# Mutating an antibody Fv against a bacterial GTP pyrophosphokinase

The binder, an antibody Fv, covered a patch of a bacterial GTP pyrophosphokinase where a short loop joins two helices, with the N-terminal helix alongside. Several glutamates made this surface acidic, and between them ran a stretch of glycine, phenylalanine and proline.

Target sequence: MSTLTEQARSIATRAHRGQTDQSGADYIDHPRRVADRARHYAPAGHEDAAEVVGWLHDVVEDTTVTLDDLREGFPEEIVTGVDAMTRRPVEDGDVYYRRVAAHPLARAVKQADLDDDTDPARTALLDEETRARLARKYAHAREVLAAG

Starting Fv: VH: DVQLQESGPSLVKPSQTLSLTCSVTGDPNKKSGWSWIRKFPGNRLEYMGFVSSLGIYDYNPSLKSRISITRDTSKNQYYLDLNSVTTEDTATYYCANKGMVYWGQGTLVTVSA VL: DIVLTQSPATLSVTPGNSVSLSCRASQSVSKALHWYQQKSHESPRLLIKYANTRESGIPSRFSGSGSGTDFTLSINSVETEDFGMYFCQQNWVSPFTFGGGTKLEIK

In silico complex, binder last:
């Protein structure tokens, strides 16, 4: 008997196959870490759903997987969470973060995403200019999520 | 024109397995997911679960390990197995697509000694 | 599980009059709330999806409203073909659940 989490992991692993992060590591490691951390930020009783969104949060943005593909296998809370996490073409960053903040699962996953993006063990691998740019970007993002 | 048709026994004895088939005809989309729903005497509807074209499945916890929903994509058929039935499983059983836009006609299954 | 409570259980109406049917969710389902009609000896028929969007082929006298926990199906100028059962259904979280139904009957 499968769970939604096992299915989300399988989908994300296949969809991100062959992708790498800036350090050259397999991109799937990022959704894995985000999924684990998202449980911490999730509303009580929604930890598993937040983990599912964490696994899937980049599949629409970064792969050929569509929201309609996800609707085949997931409840609307999860699908709308992934949708909220998915940037639109030509989109103001404040509009994006407010949409994310308005969805409890997306908000939890974005906080986990920011934690992963700002982890000192990984940011130490980036040059100083890149670290400074990301620090400014993420400080603003955290402010918008806190207001939501 | 998409059509769904349930088939299987109309009478099942307690403790046996209820097995139903949903046959899909017309314009089958091999990317569609399919659900089972039942209506008890007294007009209460219960969502039982689904299986997707990708093999993702999700079951109502009230049915726990008694339920299995499977597919044979080569025949465009979807199956419901419900184990260890009791008289409380007497209902009209429907198959439907995941969005529950297209429904079969329903088949009444009576569980009786 | 999300419990959907429909009221009233039975609603008697004279054709030509308008009615509203209520569905209340035990916790927010956002707009993932859908309305079905089931007439005697027929399968359920989707009327309204996502709280307020009419399914193709559904007459304009049917409309839906609400978000979160409180939802309404409105039928303006009820016709004799409208009598039967009405169910709300949520697909926000698993397991998907149905309301207990409202019977619309001729007065």

All structures and binding changes came from computational modelling of the interface, and none was measured. Numbering is sequential along each chain and follows no antibody scheme. Binder residues are marked heavy or light; all others belong to the target.

At the start, heavy CDR-H2 lay against target Q7, I11 and E72 to F74, while heavy G33 and heavy K98 hydrogen-bonded to E72 and R71, respectively. The light chain covered P75, E76, E77 and T80.

## 1. Light S94D

For light S94D, the model expected binding to fall sharply. The serine, in CDR-L3, had only grazed target P75, and the mutant could not be placed reliably on the target. A carboxylate probably suited neither the nonpolar proline nor its acidic surroundings. The starting design remained the running best.

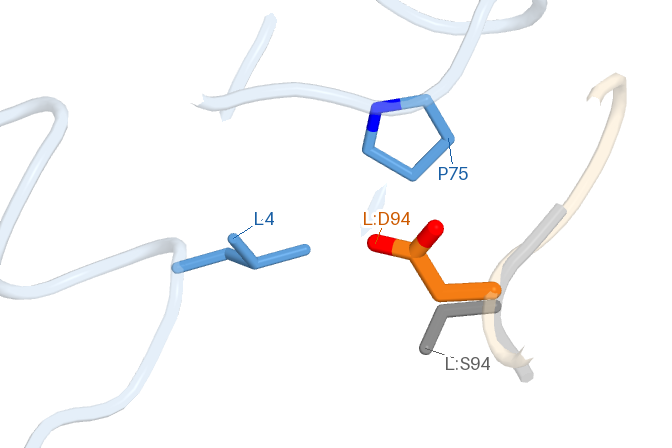
Light S94D laid onto the earlier pose, with the old side chain gray, the new one orange, and target L4 and P75 blue. Here and below, any dashes link polar atoms that lie close in one sampled model; the text counts only contacts that most of the models share.

## 2. Light S94L

Following light S94L, the modelled complex showed improved binding. Leucine rested against both target L4 and P75, suggesting that a nonpolar side chain could cover a hydrophobic spot the serine had left open. Although heavy K98 lost its packing against R71, this mutant became the running best.

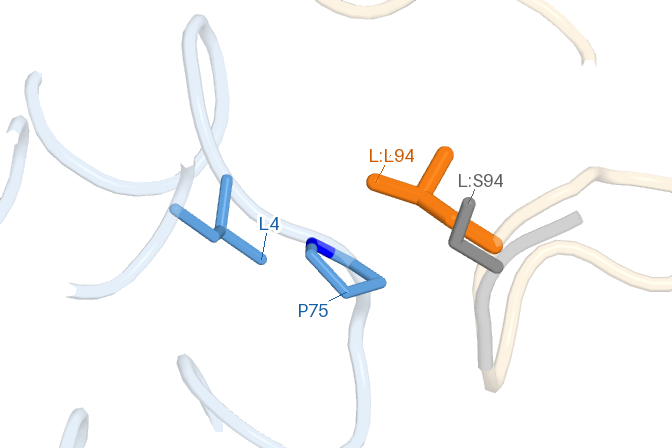
Light S94L with target L4 and P75.

## 3. Heavy L54R

The verdict on heavy L54R was a predicted loss of binding. The CDR-H2 leucine had no lasting contact, whereas arginine formed salt bridges with target E61 and D62 in a different binding pose. The new charge pairs apparently did not make up for leaving the earlier arrangement, and the mutation was dropped.

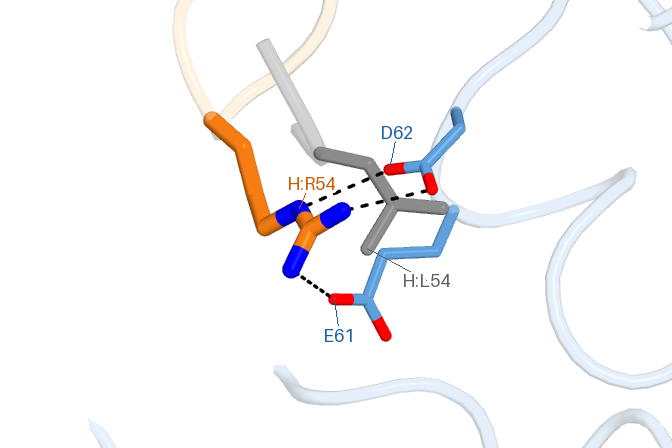
Heavy L54R with target E61 and D62, the old binder laid onto the new pose.

## 4. Light N91E

Light N91E came next, and was predicted to do little to binding. This CDR-L3 position kept its backbone hydrogen bond to the backbone of target E76. The glutamate added packing against E76 but brought two negative charges close, effects that may have cancelled. It was not kept.

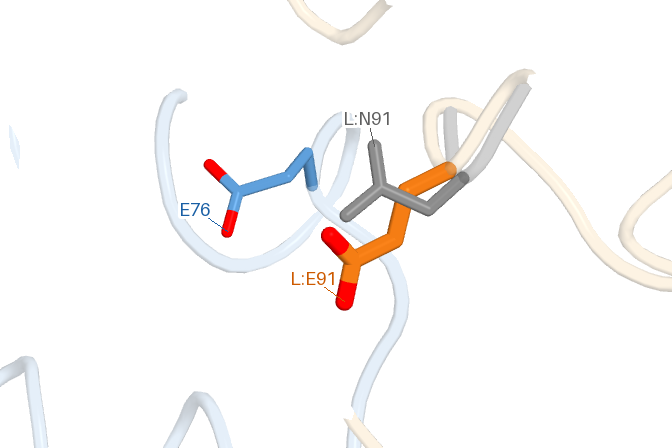
Light N91E with target E76.

## 5. Light Y50S

For light Y50S, the model expected binding to fall. The CDR-L2 tyrosine had lain against target E76 and hydrogen-bonded to it. Serine also carries a hydroxyl, but was presumably too short to reach, and both contacts vanished. The tyrosine stayed.

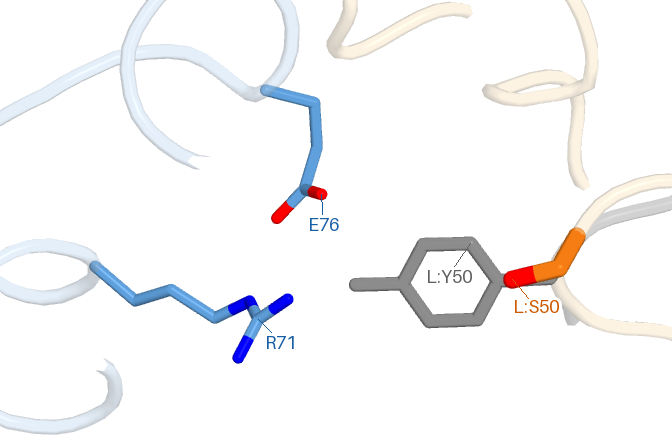
Light Y50S with target R71 and E76.

## 6. Heavy S32G + heavy K98I

Following heavy S32G + heavy K98I, predicted binding was severely impaired, and no dependable pose emerged. Heavy S32 had merely brushed target E72, but heavy K98, in CDR-H3, had hydrogen-bonded to the backbone of R71 and F74 while lying across E72 and G73. An isoleucine side chain cannot make those bonds, so it was the likelier cause, though the pair did not isolate it. Both mutations were discarded.

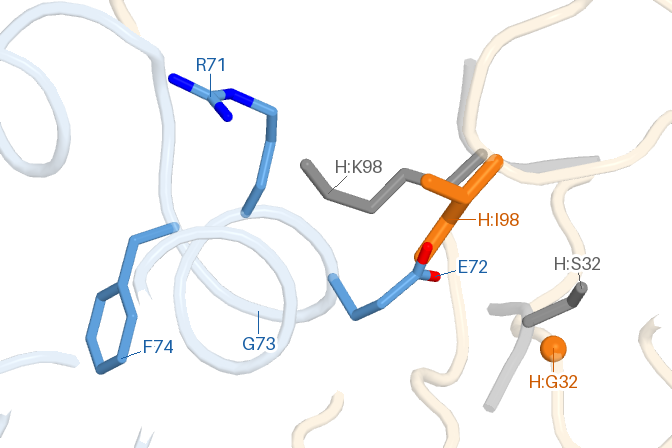
Heavy S32G + heavy K98I laid onto the earlier pose, with target R71, E72, G73 and F74.

## 7. Heavy G99R + heavy M100G

Heavy G99R + heavy M100G was computed to stabilize binding. Neither CDR-H3 position had held a steady contact before. The arginine now formed salt bridges with target D68 and E72 and leaned on R71, while the new glycine stayed off the target. Elsewhere, light Y50 gained a hydrogen bond to R71, and heavy Y57 replaced heavy I56 against Q7.

Positive charge plausibly suited this acidic helix, but the glycine could also have helped by letting the loop rearrange. The pair joined light S94L in the running best.

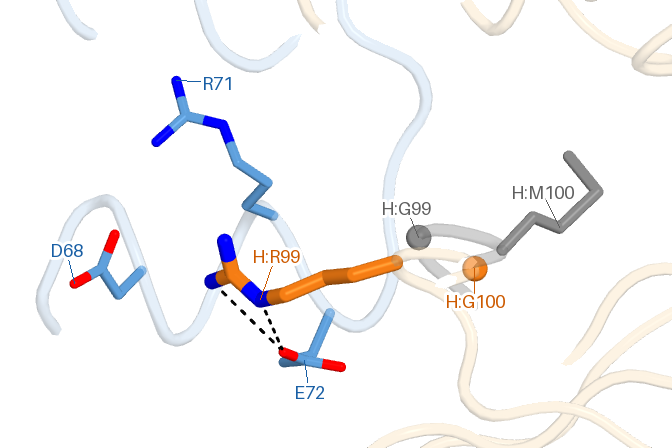
Heavy G99R + heavy M100G with target D68, R71 and E72.

## 8. Heavy L54G

The prediction for heavy L54G was greatly reduced binding. In the running best, the leucine now touched target D69; with glycine, the model found no convincing pose. One contact seemed too little to explain so large a drop, so a loosened CDR-H2 may have contributed. The leucine was retained.

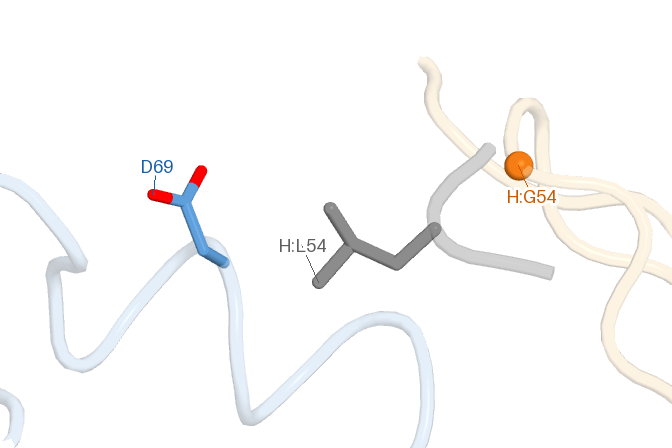
Heavy L54G laid onto the earlier pose, with target D69.

## 9. Heavy S32N

For heavy S32N, the model expected binding to hold. Like serine, asparagine only skimmed target E72, so this CDR-H1 position gained and lost nothing evident. The running best was unchanged.

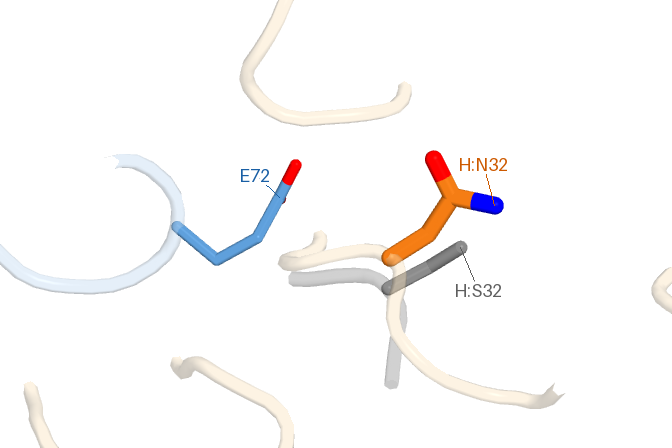
Heavy S32N with target E72.

## 10. Heavy F50S

Following heavy F50S, the modelled complex showed impaired binding. The CDR-H2 ring had covered target G73, which serine did not reach. Glycine leaves its backbone exposed, and a broad, flat side chain probably fitted it well. Heavy I56 also left G73 and took over Q7 from heavy Y57, while heavy K98 lost its bond to the R71 backbone. The mutant was set aside.

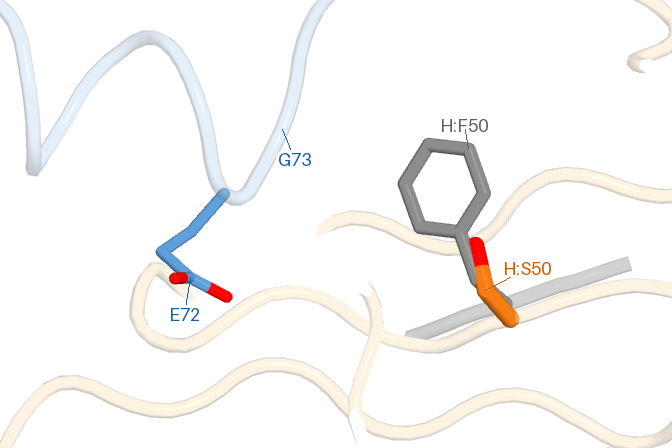
Heavy F50S with target E72 and G73.

## 11. Light W92Q + light F96M

The computed verdict on light W92Q + light F96M was weaker binding. In CDR-L3, the tryptophan had spanned target E76, E77 and T80, with backbone hydrogen bonds to both glutamates; glutamine kept only the E77 contacts. Methionine lost the phenylalanine's contact with P75, and light Y50 lost its bond to R71. Either missing ring could have mattered, and neither mutation was kept.

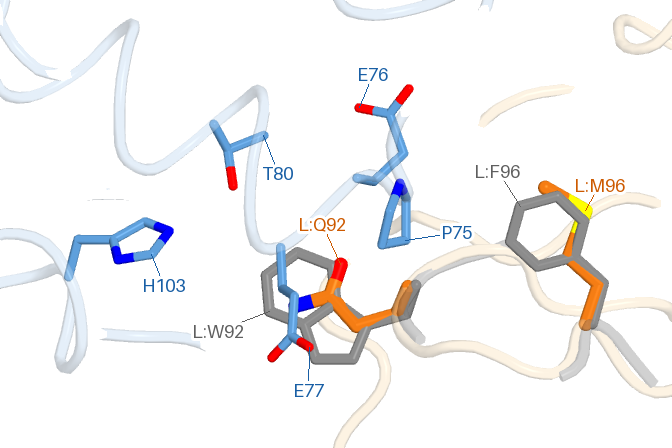
Light W92Q + light F96M with target P75, E76, E77, T80 and H103.

## 12. Heavy G55A + light L94V

Next was heavy G55A + light L94V, predicted to leave binding about the same. Alanine, like glycine, hardly reached target Q7, where heavy I56 replaced heavy Y57. Valine kept P75 but lost L4, hinting that nonpolar contact with the proline was enough, unless the alanine masked a cost. The running best stood.

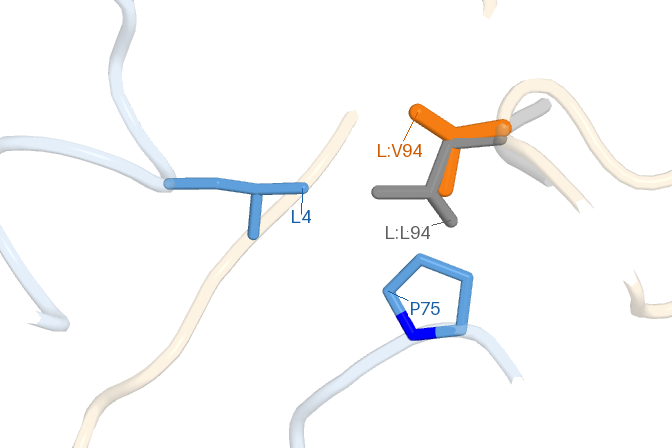
Light L94V with target L4 and P75.

## 13. Light N91Y + light V93W

For light N91Y + light V93W, the model expected binding to fall steeply. Tyrosine kept the backbone bond to target E76 and added packing there. Tryptophan traded the valine's contact with E77 for L4, A49, P75 and I78. However, light Y50 lost its hydrogen bonds to R71 and E76, and heavy Y57 left Q7. The added bulk may have disturbed the surrounding fit, and the pair was rejected.

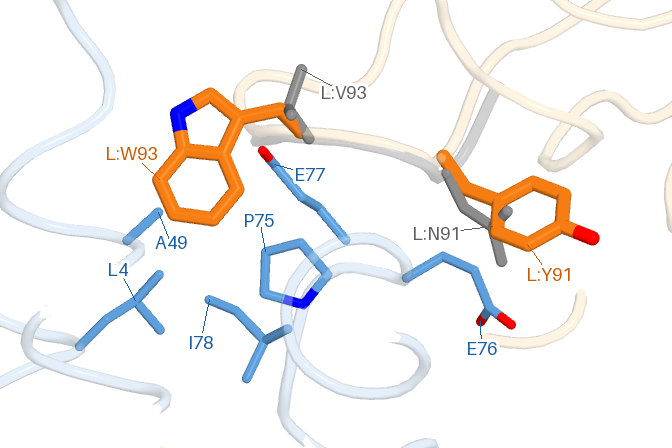
Light N91Y + light V93W with target L4, A49, P75, E76, E77 and I78.

## 14. Heavy S52F + heavy L54V

Following heavy S52F + heavy L54V, predicted binding was impaired. The serine had contacted only target E72, while phenylalanine also reached Q7, I11 and G73. Yet heavy I56 gave up I11, G73 and F74 for Q7, so the ring seemed mostly to displace a neighbour. Valine lost the leucine's contact with D69. Despite a new bond from heavy R99 to the D68 backbone, the mutant did not advance.

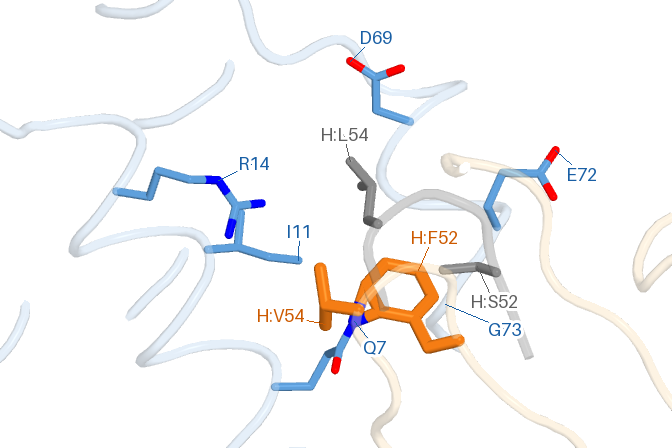
Heavy S52F + heavy L54V with target Q7, I11, R14, D69, E72 and G73.

## 15. Heavy R99K

Heavy R99K was computed to be roughly neutral for binding. Lysine only grazed target E72, losing both salt bridges and the packing against R71. Light Y50 also lost its R71 bond, and heavy K98 its G73 contact. The contacts did not explain this tolerance; perhaps nearby positive charge sufficed, or heavy M100G had supplied more of the earlier gain. Arginine remained in the running best.

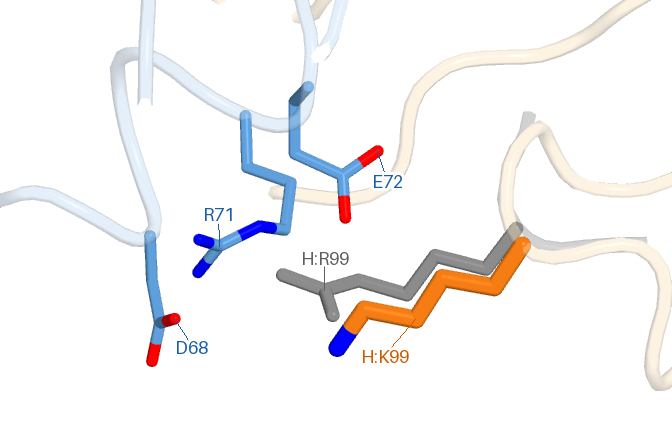
Heavy R99K with target D68, R71 and E72.

## 16. Light W92R

The prediction for light W92R was much weaker binding. Arginine kept the backbone bond and packing with target E77, but lost E76 and T80 and formed no salt bridge. Light V93 also came away from E77, and heavy I56 replaced heavy Y57 at Q7. As the glutamine mutant had hinted, this site seemed to need the broad ring, even beside two glutamates. Tryptophan stayed.

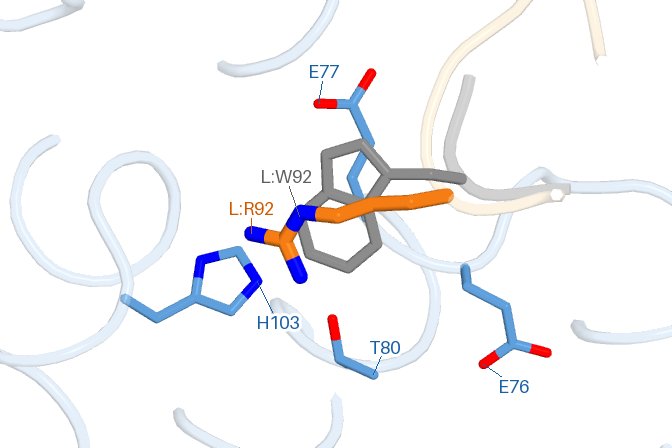
Light W92R with target E76, E77, T80 and H103.

## 17. Heavy S32K

For heavy S32K, the model expected binding to hold. Despite its complementary charge, lysine made only the glancing contact with target E72 seen for serine and asparagine, suggesting a tolerant edge position. It was not carried forward.

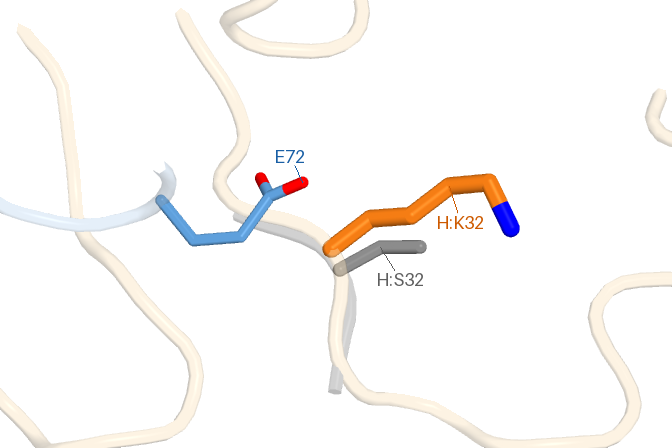
Heavy S32K with target E72.

## The final design

The best design overall carried light S94L + heavy G99R + heavy M100G. It was predicted to bind far better than the start, with a confidently modelled interface.

Final Fv: VH: DVQLQESGPSLVKPSQTLSLTCSVTGDPNKKSGWSWIRKFPGNRLEYMGFVSSLGIYDYNPSLKSRISITRDTSKNQYYLDLNSVTTEDTATYYCANKRGVYWGQGTLVTVSA VL: DIVLTQSPATLSVTPGNSVSLSCRASQSVSKALHWYQQKSHESPRLLIKYANTRESGIPSRFSGSGSGTDFTLSINSVETEDFGMYFCQQNWVLPFTFGGGTKLEIK

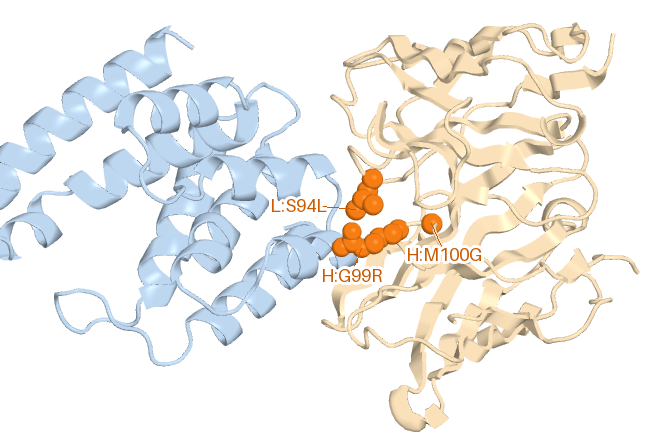
The whole final complex, with the target pale blue, the binder pale orange and the side chains that differ from the start as orange spheres.

## What this target wants from a binder

On the light chain, the predictions favored a nonpolar residue at position 94 against target P75, tryptophan at 92 across E76, E77 and T80, and tyrosine at 50 bonding to E76 and R71. Light F96 and the backbone of light N91 completed this side, though their separate contributions were not established.

On the heavy chain, they favored phenylalanine at position 50 over target G73 and leucine at 54 beside D69. Paired mutations also supported heavy K98, bonding to the target backbone, and a positive residue at heavy 99 together with glycine at heavy 100. Heavy 32 accepted serine, asparagine or lysine.

The predictions argued against aspartate at light 94, glycine or arginine at heavy 54, and removing the interface's aromatic rings. They also disfavored the pairs that added large rings at light 91 and 93 or heavy 52. Although the surface was acidic, positive charge alone was no guarantee of a gain: the favored designs added contacts while leaving the existing packing and hydrogen bonds largely intact.